Reading a predicted antibody interface on a RelE-family toxin

Target, a type II toxin-antitoxin system mRNA interferase toxin of the RelE/StbE family from Nitrososphaerota: MEKYRIQVARRFEKDFRTLDWEMKRRADSIIRRLEAEPFIGKPLRGELKGKRSLRIGNYRIIYVIDEKNRIITLLTIRPRRTAYR
Starting design, an antibody Fv with a heavy and a light variable domain: VH: QVQLQESGPGLVKPSETLSLTCTVSGGSVHLYFWSWIRQPPGKGLEWIGYIFLFDDKNYNPSLKSRVTISVDTAKNQFSLNLNSVTAADTAVYYCARDNPSDYDDGPPRYSFDVWGQGTPVTVSS VL: DIVMTQSPLSLPVTPGEPASMSCRSSQSLLDSEGNTSLDWYLQKPGQSPQLLIYLATKRFSGVSDRFSGSGSGTNFTLKISRVEAEDVGVYYCMQSVQLPLTFGPGTKVDIK

This is the structural model for those sequences.
Amino acid sequence: MEKYRIQVARRFEKDFRTLDWEMKRRADSIIRRLEAEPFIGKPLRGELKGKRSLRIGNYRIIYVIDEKNRIITLLTIRPRRTAYR
Amino acid sequence: QVQLQESGPGLVKPSETLSLTCTVSGGSVHLYFWSWIRQPPGKGLEWIGYIFLFDDKNYNPSLKSRVTISVDTAKNQFSLNLNSVTAADTAVYYCARDNPSDYDDGPPRYSFDVWGQGTPVTVSS
Amino acid sequence: DIVMTQSPLSLPVTPGEPASMSCRSSQSLLDSEGNTSLDWYLQKPGQSPQLLIYLATKRFSGVSDRFSGSGSGTNFTLKISRVEAEDVGVYYCMQSVQLPLTFGPGTKVDIK
Repeated sequence: MEKYRIQVARRFEKDFRTLDWEMKRRADSIIRRLEAEPFIGKPLRGELKGKRSLRIGNYRIIYVIDEKNRIITLLTIRPRRTAYR
Repeated sequence: QVQLQESGPGLVKPSETLSLTCTVSGGSVHLYFWSWIRQPPGKGLEWIGYIFLFDDKNYNPSLKSRVTISVDTAKNQFSLNLNSVTAADTAVYYCARDNPSDYDDGPPRYSFDVWGQGTPVTVSS
Repeated sequence: DIVMTQSPLSLPVTPGEPASMSCRSSQSLLDSEGNTSLDWYLQKPGQSPQLLIYLATKRFSGVSDRFSGSGSGTNFTLKISRVEAEDVGVYYCMQSVQLPLTFGPGTKVDIK
């Protein structure tokens, strides 16, 4: 199975820069896993329908999959406590 | 198989800018942490900095005021600029890939698994 | 910055015999997942460094099982069970638990 191509949203780039070194490397490892296994993230519902979430410690990557073109777009990476603070 | 090759001038005059390019073949520059590392003659290795994912970069504090690392995804290359060089910047310069874990069941790997051949740079009048 | 030290700085060896060298860090190299972010590299004469050991104990692909890494926390050891002539070079340890990434000064291994 050929790998998916990764694209990143501007919000994801901004979020990624705020991570400490260890978390940046963990995030990269998961991103590379998504290239081969795009569907390992949990499908989201409601207003986030069509998006997926993948946990990394206390953070989540939110992303979408374009299966036709085999593209993954990384939308954001943020703490699980996003509604407070 | 991913291969890295440094290119640039071997001689740079003091106070000028050292500019090097690393060409990546057999893989994409897009997703890895790409580093520059240098080794002064007869001495050990010094990490200069990395670049990852469109302008996420960090530099060794010892050099950060003079260093810029950039990536050109169209050319599959990343580059080093070091401003205002002195004789102390004479070294062999390496580019290297910092590879996070593969998809296997083992613990994550964060190591320089691929290195360029190194390019010697002399700073001299 | 995490300071890495190595001993001995020069290690004369006899082919066929074991060799051992050590690396020490100024603070723990244990990450939040319990992995020890310590690498060993060999730089043979005239060559680029090459990865031997990662995560303190794991042999990189293609590395002879004559090489073994051990240790945790701040004290680490690289052992060669039976030295061969091709093992000549400078061995560097490196930490990647925090930025800046730092190398030890190297242990130069030479045949007696």

What does this target offer an antibody? Toxins of this family cut messenger RNA and are normally restrained by a partner antitoxin. The site here is mostly helical, with Phe16 and Trp21 as aromatic landmarks. Around them lie basic residues (Arg10, Arg17, Lys24, Arg25, Arg26, Arg32) and acidic ones (Glu13, Glu22, Asp28, Glu35), while strand residues Ile6 and Val8 add a small greasy edge. Antibody residues are numbered sequentially along each chain shown, not by an antibody scheme.

How does the starting design sit on it? In the model, heavy Phe33, Tyr50 and Phe52 cover Trp21, Phe16 and the neighboring helix, and heavy Asp56 forms a salt bridge with target Lys24. The third heavy loop reaches Arg25, Asp28 and Arg32. The light chain holds Glu22 through Ser32, Arg26 through Glu33, and Trp21 through its third loop. All of this, structures and outcomes alike, is computed by a structure prediction model, and no experiment has tested it.

What happens with heavy p.Phe52Arg/p.Tyr103Phe, one mutation in the second heavy loop and one in the third? Predicted affinity falls sharply, and the starting design remains the best design so far. Phe52 had lain against target Phe16 and Asp28, and Tyr103 against Arg32 and Arg33. The model cannot place the new version reliably, so its contacts can't be read. Trading an aromatic ring for a charge beside Phe16 may be part of the trouble, but the pair doesn't separate the two mutations.

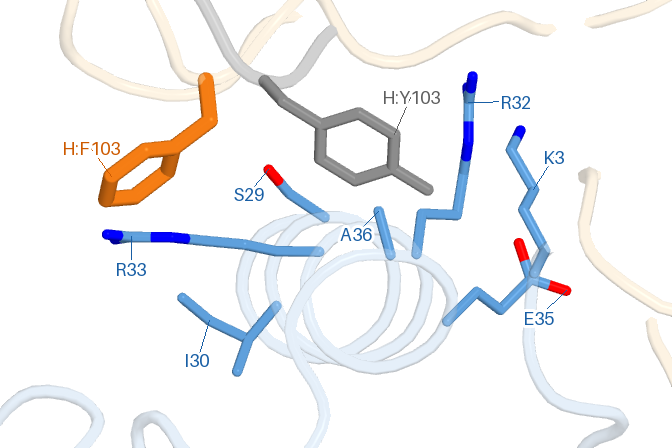
Close-up of heavy p.Tyr103Phe laid onto the earlier design's pose, with the old side chain gray, the new one orange, and target residues including Arg32 and Arg33 blue. Throughout, dashed lines are the polar contacts of just the one model drawn; only those that persist from model to model count as bonds in the text.

Suppose position 52 becomes polar but uncharged, and the light chain changes too: heavy p.Phe52Gln/light p.Ser96Asp? This design is much less likely to bind, by the model, and is not kept. Light Ser96, in the third light loop, had used its backbone to hydrogen-bond target Trp21. Neither new residue is placed with confidence. Glutamine also lacks the ring that met Phe16, a plausible cost, though Asp96 may share the blame.

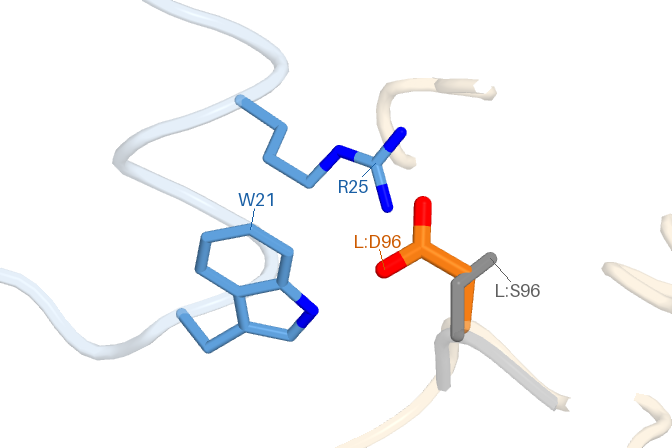
Close-up of light p.Ser96Asp laid onto the earlier design's pose, with target residues Trp21 and Arg25.

Is greasiness alone enough at position 52? Try heavy p.Phe52Leu/p.Asn99Thr. The pair is expected to reduce affinity by a large margin, so the best design so far stands. Asn99, in the third heavy loop, had only grazed target Arg32, which makes the loss of Phe52 the likelier problem. Leucine is hydrophobic but not aromatic, and the model finds no dependable arrangement for it.

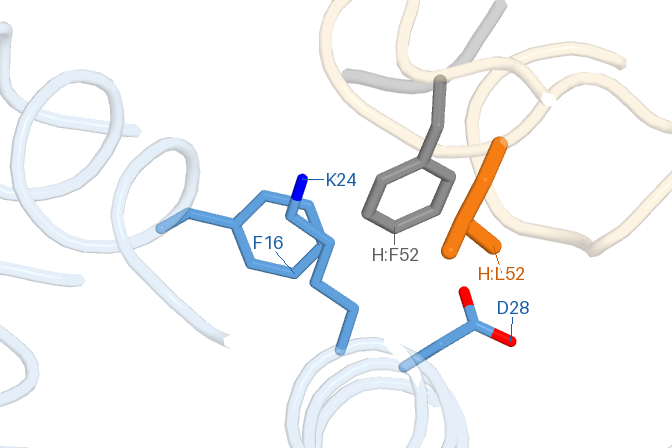
Close-up of heavy p.Phe52Leu, with target residues Phe16, Lys24 and Asp28.

And a negative charge, in heavy p.Phe52Glu/p.Tyr103Ile? Again predicted affinity drops steeply, and nothing is carried forward. Both mutations remove an aromatic side chain, one near target Phe16 and Asp28, the other near Arg32 and Arg33. A glutamate near Asp28 could also meet repulsion, but with no trustworthy pose that remains a guess.

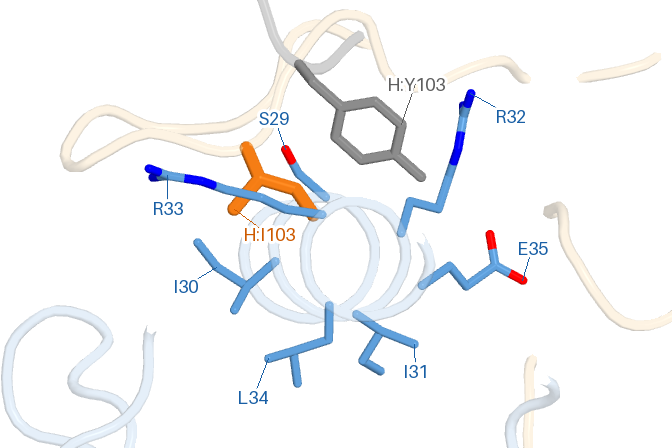
Close-up of heavy p.Tyr103Ile laid onto the earlier design's pose, with target residues including Arg32 and Arg33.

What about a branched hydrophobic residue, in heavy p.Phe52Ile/p.Ser101Asp? The model rates this design far below the best design so far, which is unchanged. Ser101 had made only passing contact with target Ser29 and Arg32, and the position of its replacement is uncertain. Isoleucine, like leucine, keeps the greasy character without the flat ring, so an aromatic requirement at 52 would fit, although every test of it has come with a partner.

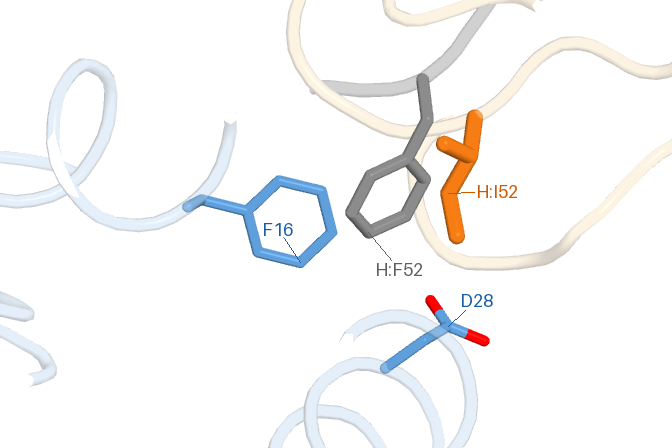
Close-up of heavy p.Phe52Ile, with target residues Phe16 and Asp28.

Now leave Phe52 alone and take its neighbor, with heavy p.Leu53Val/p.Tyr110Trp. Does it matter? Predicted affinity hardly moves, and the pair is not adopted. Val53 loses the contact Leu53 had with target Phe16. Trp110 rests on Arg25 and Arg26 but gives up the tyrosine's hydrogen bond to the backbone of Arg25. Nearby, heavy Phe54 gains Phe12 and Phe16 while His30 and Leu31 let go of Ile6, so gains and losses may roughly cancel.

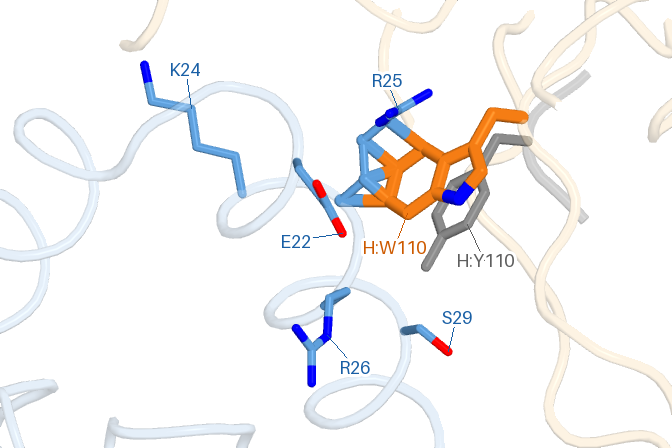
Close-up of heavy p.Tyr110Trp, with target residues Glu22, Lys24, Arg25, Arg26 and Ser29.

Can a single mutation in the third light loop make a difference, say light p.Gln98Tyr? Yes: predicted affinity falls heavily, and the glutamine stays. Gln98 had touched target Trp21 only lightly, so lost contact is a poor explanation. Tyrosine is much bulkier, and crowding may be the issue, but the model gives no firm pose in which to check.

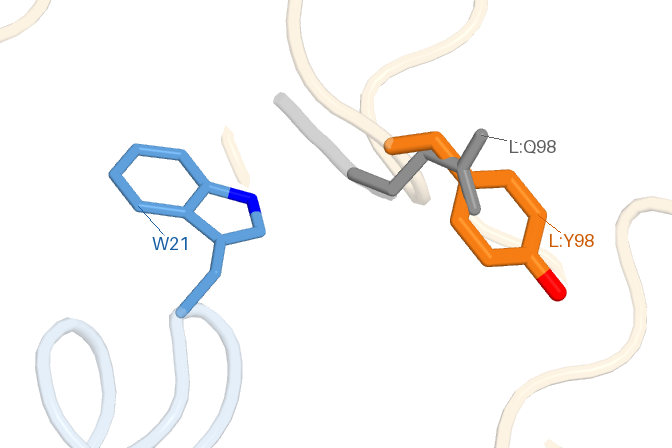
Close-up of light p.Gln98Tyr, with target residue Trp21.

What if the first heavy loop gains a positive charge while an acid in the third grows longer, as in heavy p.Tyr32Arg/p.Asp102Glu? This pair is expected to enhance affinity, and it becomes the best design so far. The contacts don't readily explain why. Tyr32 had packed on target Arg32 and hydrogen-bonded to it; the new arginine still packs there, but with like charge close by. Residue 102 has no steady contact before or after. Heavy Phe33 does gain target Phe16, and the credit belongs to the pair.

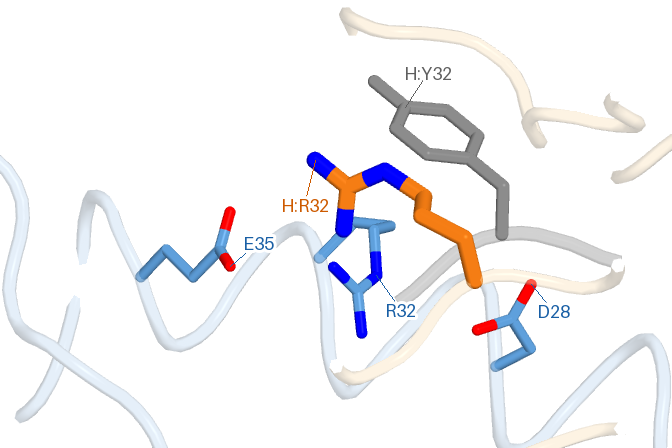
Close-up of heavy p.Tyr32Arg, with target residues Asp28, Arg32 and Glu35.

Take that design and trim two larger side chains, heavy p.Leu31Ser/p.Tyr50Val. What follows? The result is far less likely to bind, by the model, and is set aside. Leu31 had packed on target Ile6 and hydrogen-bonded to Arg32 through its backbone; Ser31 only skims Asp28 and Arg32. Tyr50 had packed on Trp21 and hydrogen-bonded to Lys24; Val50 merely grazes Trp21. The whole pose shifts, perhaps because two anchors shrink at once.

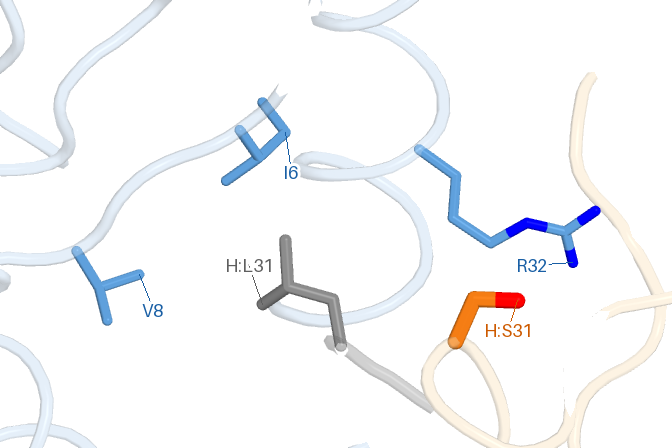
Close-up of heavy p.Leu31Ser, with target residues Ile6, Val8 and Arg32.

Does the third heavy loop need its proline, or will heavy p.Pro100Thr do? The two come out about level in predicted affinity, so the proline is retained. Pro100 had packed on target Asp28, Ser29 and Arg32, while Thr100 has only slight contact with Arg32. Elsewhere heavy Leu31 picks up Val8 and Phe33 picks up Lys24, which may make up the difference.

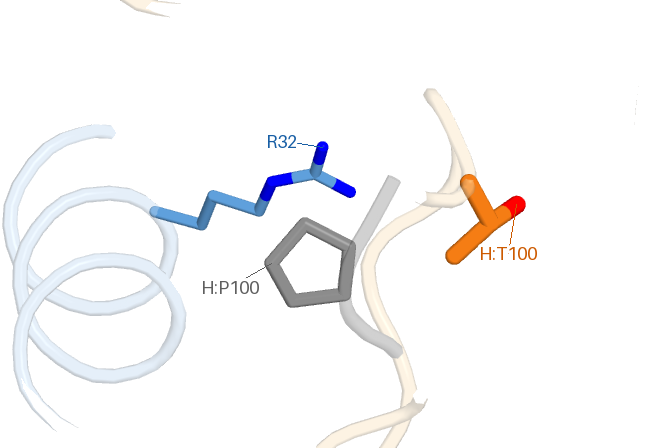
Close-up of heavy p.Pro100Thr, with the old binder laid onto the new pose and target residue Arg32.

How much can one hydroxyl group be worth? Heavy p.Tyr50Phe removes just that and keeps the ring. Predicted affinity falls by a wide margin, and Tyr50 remains. Phe50 still packs on target Trp21, but the hydrogen bond to Lys24 is gone. Because this mutation stands alone, the loss can be assigned to it, and the missing polar contact is the simplest reading, even though neighboring contacts also rearrange.

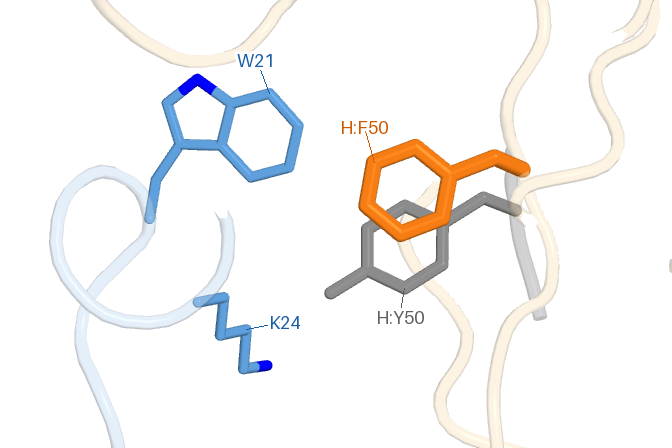
Close-up of heavy p.Tyr50Phe, with target residues Trp21 and Lys24.

What of a mutation in each chain, heavy p.Tyr110Leu/light p.Ser32Tyr? The model strongly disfavors this design, and the best design so far is kept. Tyr110 had packed on target Trp21 and Arg25. Light Ser32, in the first light loop, had hydrogen-bonded to Glu22 through its backbone and again through its side chain. Neither replacement is confidently placed. A large ring where a small serine sat could disturb that fit, but Leu110 may be at fault instead.

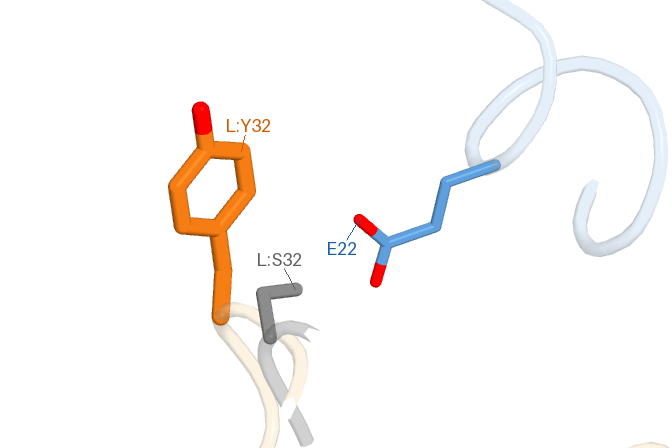
Close-up of light p.Ser32Tyr, with target residue Glu22.

Could a charge serve better than a ring at the edge of the second heavy loop, as in heavy p.Phe54Arg? Here predicted affinity rises, and Arg54 is carried forward. Phe54 had packed on target Glu13; Arg54 forms a salt bridge with it. Opposite charges suit each other, and that probably outweighs the like charge of nearby Arg10. With no second mutation, the gain belongs to position 54.

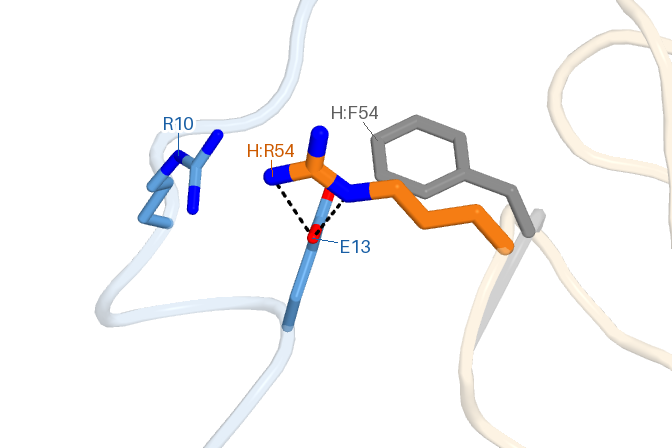
Close-up of heavy p.Phe54Arg, with target residues Arg10 and Glu13.

What if threonine returns at position 100, this time with a new aromatic beside it: heavy p.Asp98Phe/p.Pro100Thr? This design is more likely to bind, by the model, and replaces the best design so far. Asp98 had sat close to target Asp28, like charge near like; Phe98 packs on Trp21 and Arg25 instead. Thr100 now packs on Arg25, Asp28 and Ser29, with hydrogen bonds to Asp28 and the backbone of Ser29. Threonine alone made no difference in an earlier background, so Phe98 probably matters, though the two may work only together.

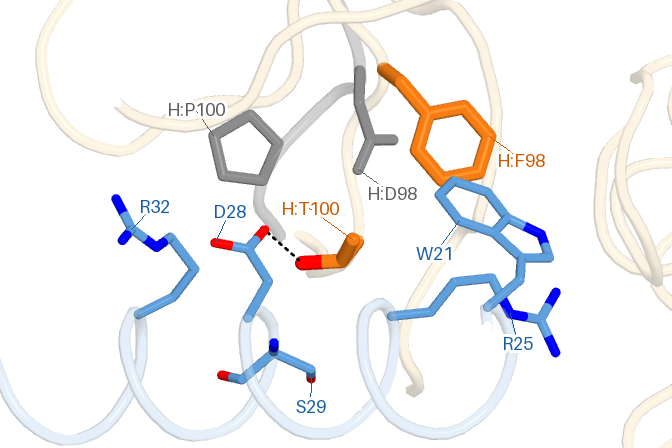
Close-up of heavy p.Asp98Phe/p.Pro100Thr, with the old binder laid onto the new pose and target residues Trp21, Arg25, Asp28, Ser29 and Arg32.

Is there more to find in the same loop with heavy p.Ser101Gly/p.Pro108Asn? Predicted affinity stays essentially level, and the pair is not taken up. Gly101 has less hold on target Arg32 than Ser101 did. Asn108 gains a hydrogen bond to Ser29 where Pro108 had no steady contact. One small loss and one small gain may balance.

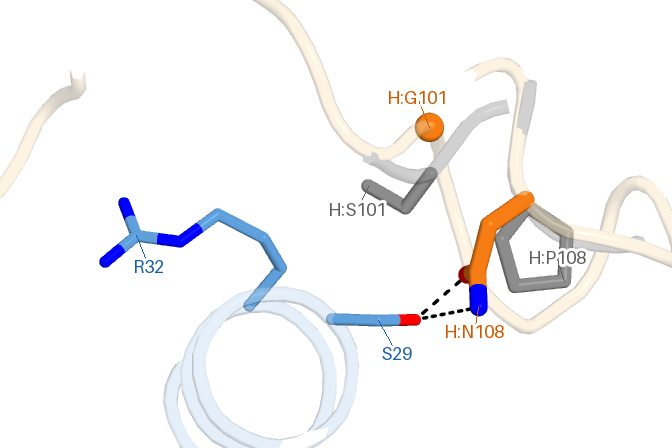
Close-up of heavy p.Ser101Gly/p.Pro108Asn, with target residues Ser29 and Arg32.

Would a positive charge in the third light loop change anything, as light p.Val97Lys? It leaves the prediction much where it was, and valine stays. Both side chains only brush target Trp21 and Arg25, so a residue this lightly engaged probably has little influence.

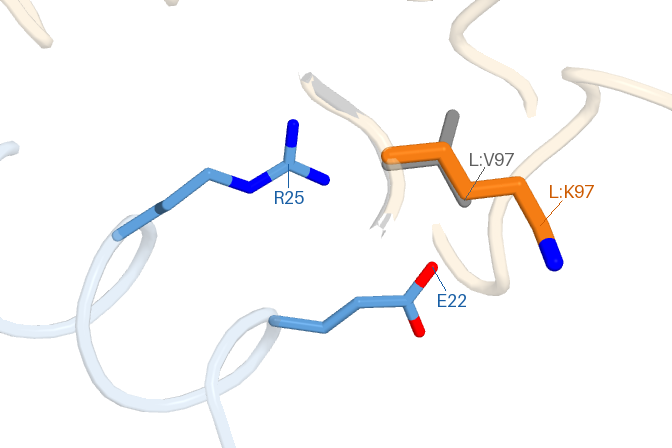
Close-up of light p.Val97Lys, with target residues Glu22 and Arg25.

And heavy p.Ser101Lys/light p.Leu101Val, a longer side chain in one chain and a shorter one in the other? Predicted affinity is practically unchanged, and the best design so far is not replaced. Lys101 packs on target Ser29 as well as Arg32, while light Val101 loses the contact Leu101 had with Trp21. Again a gain and a loss may offset each other.

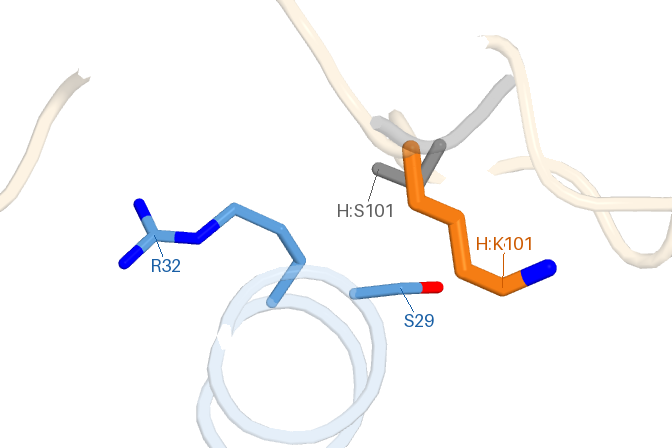
Close-up of heavy p.Ser101Lys, with target residues Ser29 and Arg32.

Which design comes out on top? It is the one completed by heavy p.Asp98Phe/p.Pro100Thr, which also carries heavy p.Tyr32Arg, p.Asp102Glu and p.Phe54Arg. Its predicted affinity is far higher than that of the starting design.

Best design overall: VH: QVQLQESGPGLVKPSETLSLTCTVSGGSVHLRFWSWIRQPPGKGLEWIGYIFLRDDKNYNPSLKSRVTISVDTAKNQFSLNLNSVTAADTAVYYCARFNTSEYDDGPPRYSFDVWGQGTPVTVSS VL: DIVMTQSPLSLPVTPGEPASMSCRSSQSLLDSEGNTSLDWYLQKPGQSPQLLIYLATKRFSGVSDRFSGSGSGTNFTLKISRVEAEDVGVYYCMQSVQLPLTFGPGTKVDIK

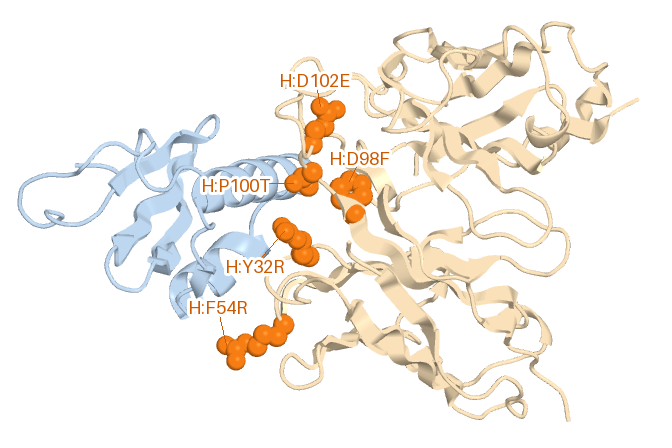
The whole final complex, with the target pale blue, the binder pale orange, and the side chains that differ from the start shown as orange spheres.

So what does this target want from a binder? The predictions favor an aromatic center. Heavy Tyr50 should keep both its ring, against target Trp21, and its hydroxyl, since phenylalanine alone is costly there. Heavy Phe52, near Phe16 and Asp28, looks equally hard to replace: arginine, glutamine, leucine, glutamate and isoleucine all accompany steep losses, though always with a second mutation. Phenylalanine at heavy 98 looks favorable against Trp21 and Arg25, on the evidence of a pair.

Around that center, the predictions favor matched charge. Arginine at heavy 54 suits target Glu13, and this is the cleanest gain. The salt bridges from heavy Asp55 to Arg17, heavy Asp56 to Lys24 and light Glu33 to Arg26 follow the same logic, but no mutation tests them. Arginine at heavy 32 also belongs to a favorable pair, for reasons the contacts leave open.

Where is there freedom? Heavy 100 accepts proline or threonine, and light 97 accepts valine or lysine. Heavy 101 seems to tolerate glycine or lysine, and light 101 valine, each seen only in pairs. What is best avoided is a tyrosine at light 98, and, more tentatively, bulk at light 32, a leucine at heavy 110, or the joint trimming of heavy 31 and 50. A sound habit is to protect the aromatic center first, then look for unpaired charges at the rim.